# Substitutions in a nanobody designed against a PIN domain-containing protein

The target was a PIN domain-containing protein from Spirochaetales.

Target sequence: MIAVIDVSSAAQILLQTPKKEKFETALRKAKLILSPDLYVSELSNTLWKFCTKKIYSEAECLRFVEDGLGYIDSFTDSKELWKEAFGEAVKNKHPVYDMLYAVLARRNDGILITNDGDLAKICEKLSIKYCF

Starting nanobody, numbered sequentially along the chain: QVQLVESGGGLVQAGGSLRLSCAASGSIFSDYNMGWYRQAPGKERELVAAILVGDDRRYYADSVKGRFTISRDNAKNTVYLQMNSLKPEDTAVYYCAAMRPGRRLGYWGQGTQVTVSS

All structures were modelled, and whether a substitution strengthened, weakened or maintained binding was decided by computation rather than measurement.

## Design 1: Y59R

The Y59R variant was predicted to show far weaker binding than the starting nanobody. Y59, in the binder's CDR2, had rested against L32 and L34, on a strand of the target. With arginine there, the complex could not be modelled reliably. A flexible, charged side chain was probably a poor substitute for an aromatic ring beside these leucines. The starting nanobody remained the working design.

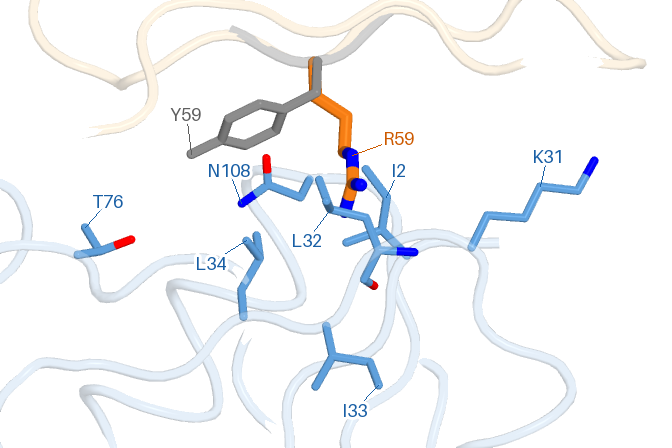
Y59R laid onto the earlier design's pose near target L32 and L34, with the old side chain in gray, the new one in orange and target residues in blue. Only one of the repeated predictions is pictured each time, with dashes for its possible hydrogen bonds; the text follows the consensus of the predictions, so the two can differ.

## Design 2: N33T

In mutant N33T, predicted target binding was enhanced. The CDR1 asparagine had formed a hydrogen bond to the backbone of target K31, a loop residue, and threonine kept that bond. Elsewhere, binder Y37 gained a hydrogen bond to the backbone of target D73 and binder L52 came against target K31, while binder D62 lost its salt bridge to target R107. The more compact, branched threonine may have let the neighbouring residues settle more closely. This variant became the working design.

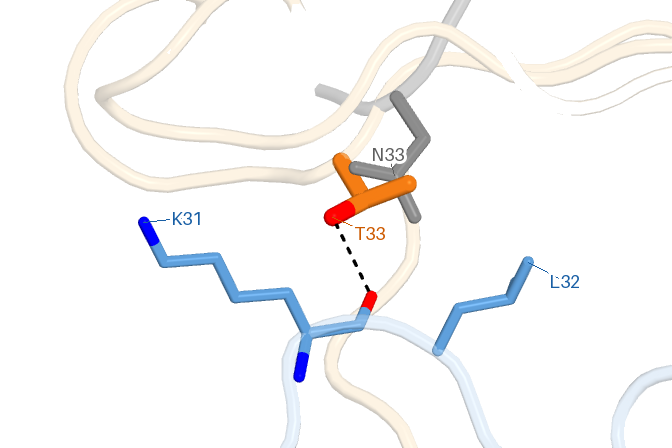
N33T shown with target K31 and L32.

## Design 3: Y59T

Against the target, the Y59T form was expected to perform far worse than the working design. The tyrosine had covered target L32 and L34, whereas the threonine variant yielded no trustworthy binding geometry. Threonine retains a hydroxyl group but has little of tyrosine's reach or nonpolar surface, so it was presumably too short to cover the leucines. Y59 was kept.

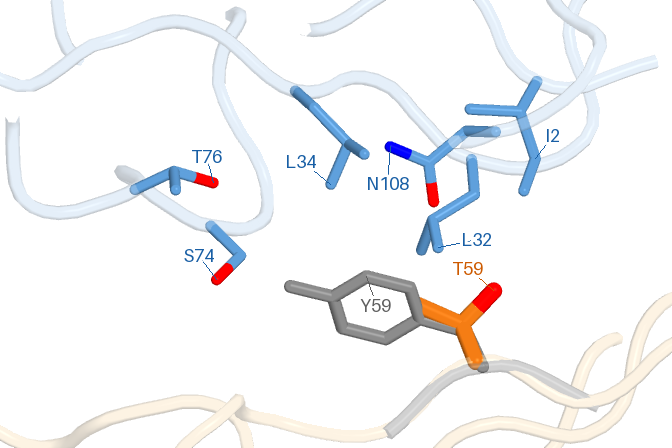
Y59T laid onto the earlier design's pose near target L32, L34 and S74.

## Design 4: M99I

With M99I, computed affinity held at about the level of the working design. M99, in the binder's CDR3, had made no persistent contact with the target, and isoleucine only grazed target L32 and D73. Exchanging one hydrophobic residue for another at the margin of the interface apparently mattered little. The substitution was not adopted at this step.

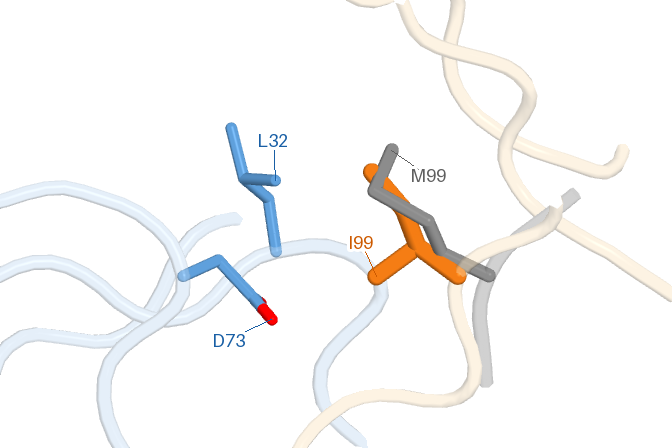
M99I shown with target L32 and D73.

## Design 5: G54A

Following G54A, the target was predicted to be bound less well than by the working design. Both glycine and alanine at this CDR2 position only brushed target K31, so the contacts did not explain the decline. Glycine permits backbone angles that are unfavorable for alanine, and these may have helped to position binder V53 and D55, both of which engaged K31. The glycine was retained.

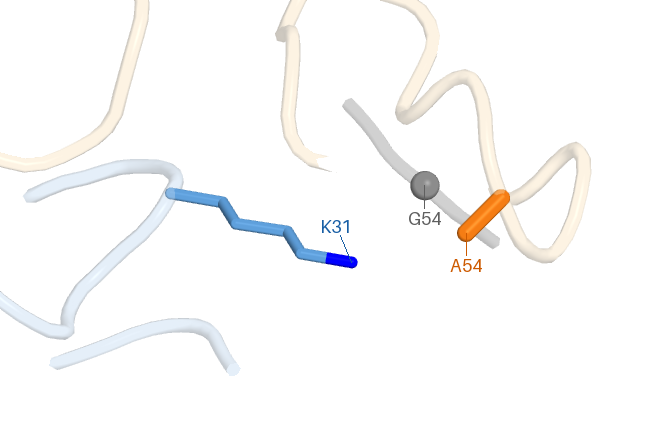
G54A shown with target K31.

## Design 6: D55E and P101R

The variant carrying D55E and P101R engaged the target far less strongly than the working design did, according to the prediction. In CDR2, glutamate preserved the salt bridge that D55 had made with target K31 and added a hydrogen bond to the backbone of target M1. In CDR3, P101 had lain against target K31, whereas arginine lay against target R28 and A30.

The loss of proline's rigidity, a positive charge placed near target R28, or the extra flexibility of glutamate could each have been costly. The effects of the two substitutions could not be separated, and neither was carried forward.

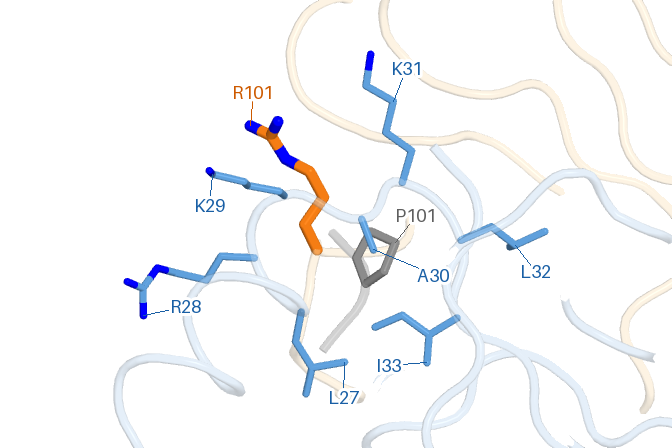
P101R shown with target R28, A30, K31 and their neighbours.

## Design 7: Y59S

The Y59S variant was expected to bind far more weakly than the working design. The tyrosine's contacts with target L32 and L34 gave way to a model in which the binder's placement was uncertain. Serine, like threonine, is small and polar, and the shared result suggested that a hydroxyl group could not stand in for the ring. The working design was unchanged.

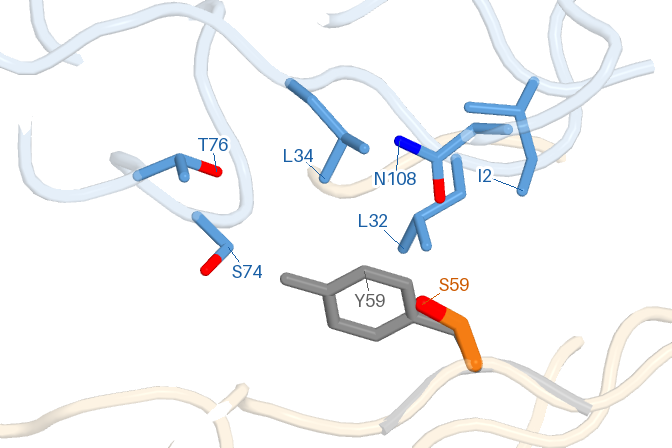
Y59S laid onto the earlier design's pose near target L32, L34 and S74.

## Design 8: S30R

In mutant S30R, modelled target binding was essentially preserved. Neither serine nor arginine at this CDR1 position made a lasting contact with the target. The added length and charge were probably accommodated in solvent, where they had little bearing on the interface. S30 was left in place.

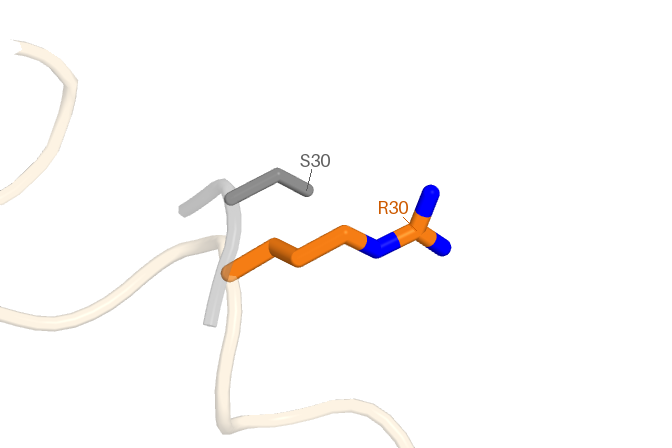
S30R, with no target residue close enough to be drawn.

## Design 9: L52Q and R104M

Against the target, the form with L52Q and R104M was computed to perform far worse than the working design. L52, in CDR2, had been nestled among target I2, K31 and L32, and R104, in CDR3, had rested on target G70. No dependable complex was obtained after the changes. Glutamine brought a polar amide into a largely nonpolar site, while methionine removed a positive charge, but this design alone could not show which mattered. Both substitutions were discarded.

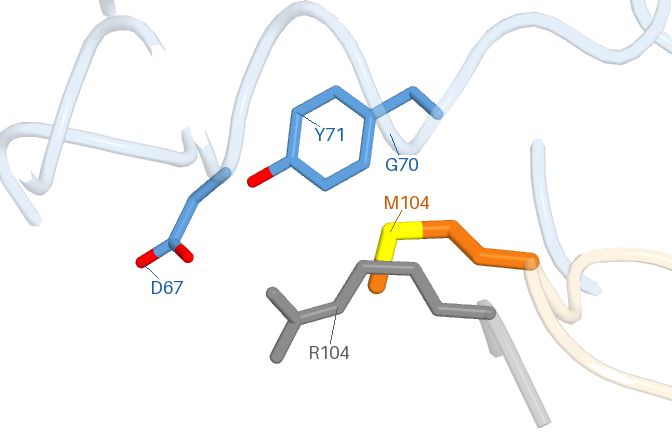
R104M shown with target D67, G70 and Y71.

## Design 10: Y59L

As a result of Y59L, predicted affinity decreased sharply. Leucine kept the tyrosine's contact with target L32 but lost the one with L34. A new backbone hydrogen bond between binder G102 and target L27 did not compensate. Hydrophobic character alone thus seemed insufficient at position 59, where a broad, flat ring was probably needed to span both target leucines. Tyrosine was again retained.

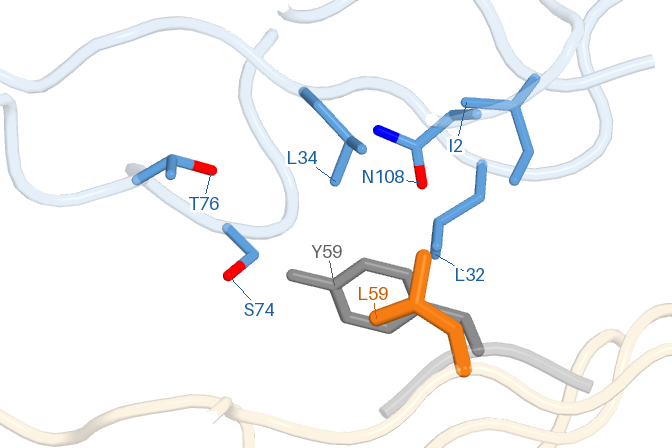
Y59L shown with target L32, L34 and surrounding residues.

## Design 11: L52Q

Following L52Q alone, the target was expected to be bound far less well than by the working design. Leucine had contacted target I2, K31 and L32, and without it the binder could not be placed with confidence. L52Q was therefore sufficient to produce a loss like that of design 9, although the effect of R104M remained unknown. Burying an amide against nonpolar side chains probably cost hydration without supplying hydrogen-bond partners. L52 was kept.

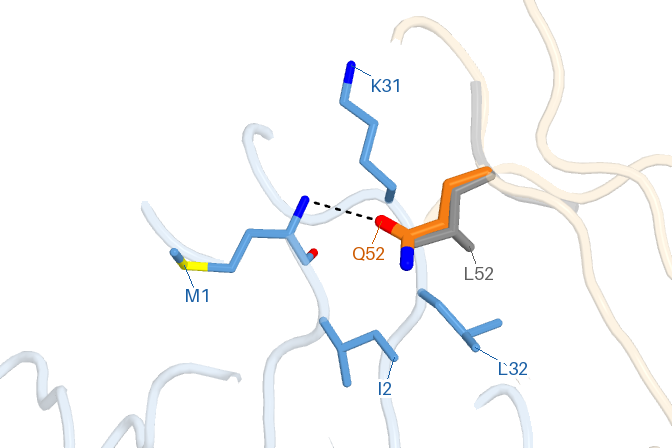
L52Q shown with target M1, I2, K31 and L32.

## Design 12: G102F

In the models, the G102F variant engaged the target more strongly than the working design did. The CDR3 glycine had made only glancing contact with target I33. Phenylalanine reached target I13, E24, L27, R28 and Y71, all in helices. Its ring probably buried a surface formed by the hydrophobic residues and the aliphatic portions of E24 and R28, which glycine had no side chain to cover. The working design now carried N33T and G102F.

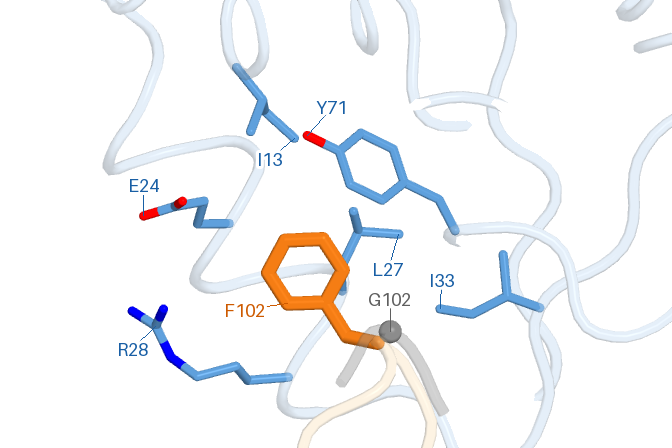
G102F shown with target I13, E24, L27, R28, I33 and Y71.

## Design 13: Y59H and M99G

The variant combining Y59H and M99G was predicted to show weaker binding than the working design. In that design, Y59 had lain against target L32, L34 and S74 and had formed a hydrogen bond to S74. Histidine kept the leucine contacts, lost S74 and formed a hydrogen bond to target N108 instead. Glycine at position 99 gave up methionine's light contact with target L32, and binder P101 lost its contacts with target K31 and I33.

The decline was milder than for the other replacements of Y59, consistent with a ring being useful there, although the background differed. It could not be assigned to either substitution, and neither was kept.

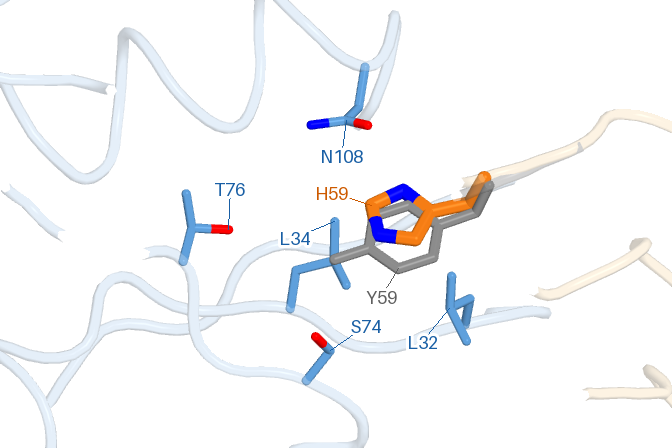
Y59H shown with target L32, L34, S74, T76 and N108.

## Design 14: M99I

In mutant M99I, now made on the background containing F102, predicted target binding was again about the same. Methionine had lightly contacted target L32, and isoleucine lightly contacted target D73 instead. Binder R104 gained a salt bridge to target D67, but this brought no evident overall benefit, perhaps because exposed ion pairs compete with water. The working design stayed as it was.

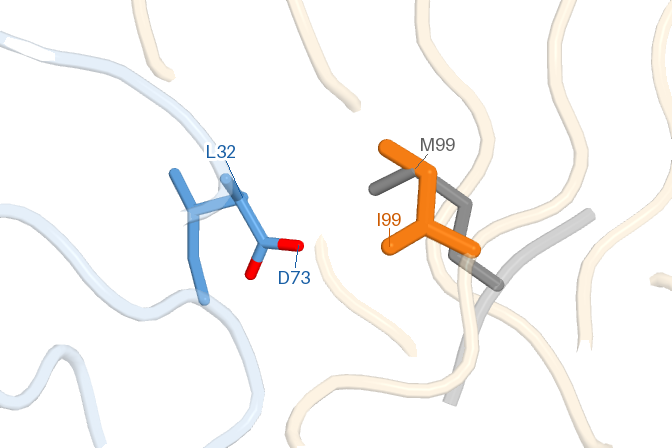
M99I shown with target L32 and D73.

## Design 15: M99I and R100G

Against the target, the form with M99I and R100G was predicted to perform better than the working design. Methionine had grazed target L32, and isoleucine grazed both L32 and D73. Neither arginine nor glycine at CDR3 position 100 contacted the target consistently, and binder P101 lost its contacts with target K31 and I33, so the contacts did not account for the gain.

Because M99I alone had been neutral on the same background, the improvement pointed to R100G, either by itself or together with I99. Glycine may have eased the CDR3 conformation, or removing a positive charge may have suited a target region containing R28 and K31. Both substitutions entered the working design.

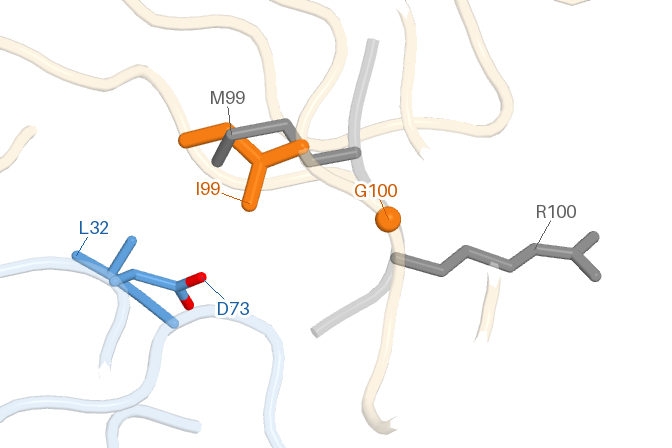
M99I and R100G shown with target L32 and D73.

## Design 16: D31E

With D31E, computed affinity held roughly steady. This CDR1 residue of the binder had no stable contact with the target as either aspartate or glutamate. Lengthening the side chain while keeping its charge apparently made little difference away from the interface, and the substitution was not taken up.

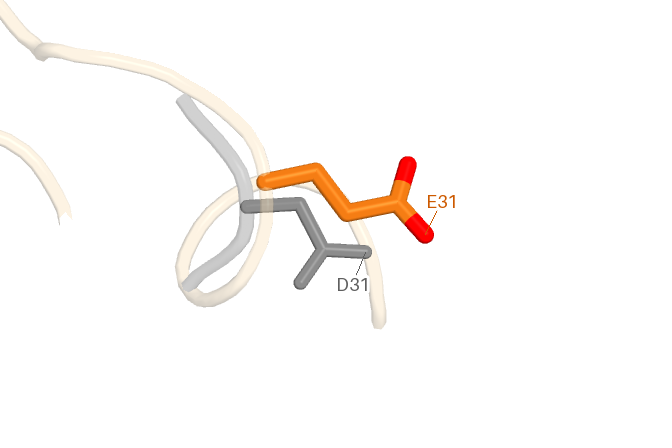
D31E, with no target residue close enough to be drawn.

## Design 17: L52Y and F102M

Following L52Y and F102M, the target was expected to be bound far less well than by the working design. L52 had contacted target I2, K31 and L32, and F102 had contacted target E24, L27, R28, I33 and Y71. The variant gave no reliable bound arrangement. Tyrosine may have been too bulky for the leucine's site, and flexible methionine may have covered the helical surface less well than a ring. Neither change was tested alone, and both were rejected.

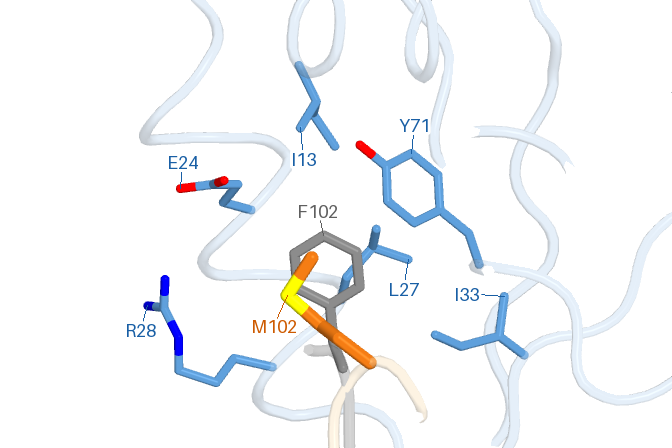
F102M shown with target I13, E24, L27, R28, I33 and Y71.

## The final design

The best design overall was design 15, which carried N33T, M99I, R100G and G102F. It was predicted to bind far better than the starting nanobody, and its interface was modelled with confidence.

Final sequence: QVQLVESGGGLVQAGGSLRLSCAASGSIFSDYTMGWYRQAPGKERELVAAILVGDDRRYYADSVKGRFTISRDNAKNTVYLQMNSLKPEDTAVYYCAAIGPFRRLGYWGQGTQVTVSS

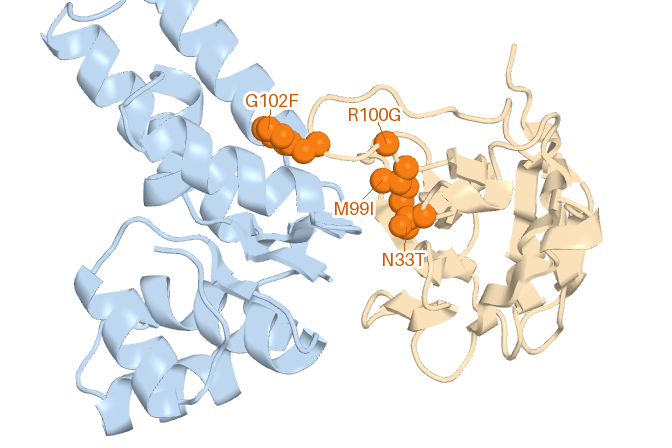
The whole final complex, with the target in pale blue, the binder in pale orange and the side chains that differ from the start as orange spheres.

## What the predictions favored for this target

The predictions favored nonpolar coverage of the target's strand residues I2, L32 and L34. Binder L47, A50, L52 and Y59 converged on L32, with leucine preferred at position 52 and tyrosine at position 59. An aromatic side chain at binder position 102 extended the interface onto the helical surface around target L27 and Y71.

Polar contacts surrounded these patches. Threonine was preferred to asparagine at binder position 33, which, like V53, formed a hydrogen bond with target K31, while acidic D55 paired with that lysine's charge. Binder Y37 and R57 bonded to the backbone of target D73 and N108, respectively. Binder R103 paired with target E24, although it lay near the like charge of K20, as binder D62 did with target E80.

Glycine was favored at binder position 54 and, alongside I99, at position 100, whereas the changes tried at binder positions 30 and 31 made little difference. The predictions argued most clearly against small, charged or aliphatic replacements for Y59, and against glutamine in place of L52.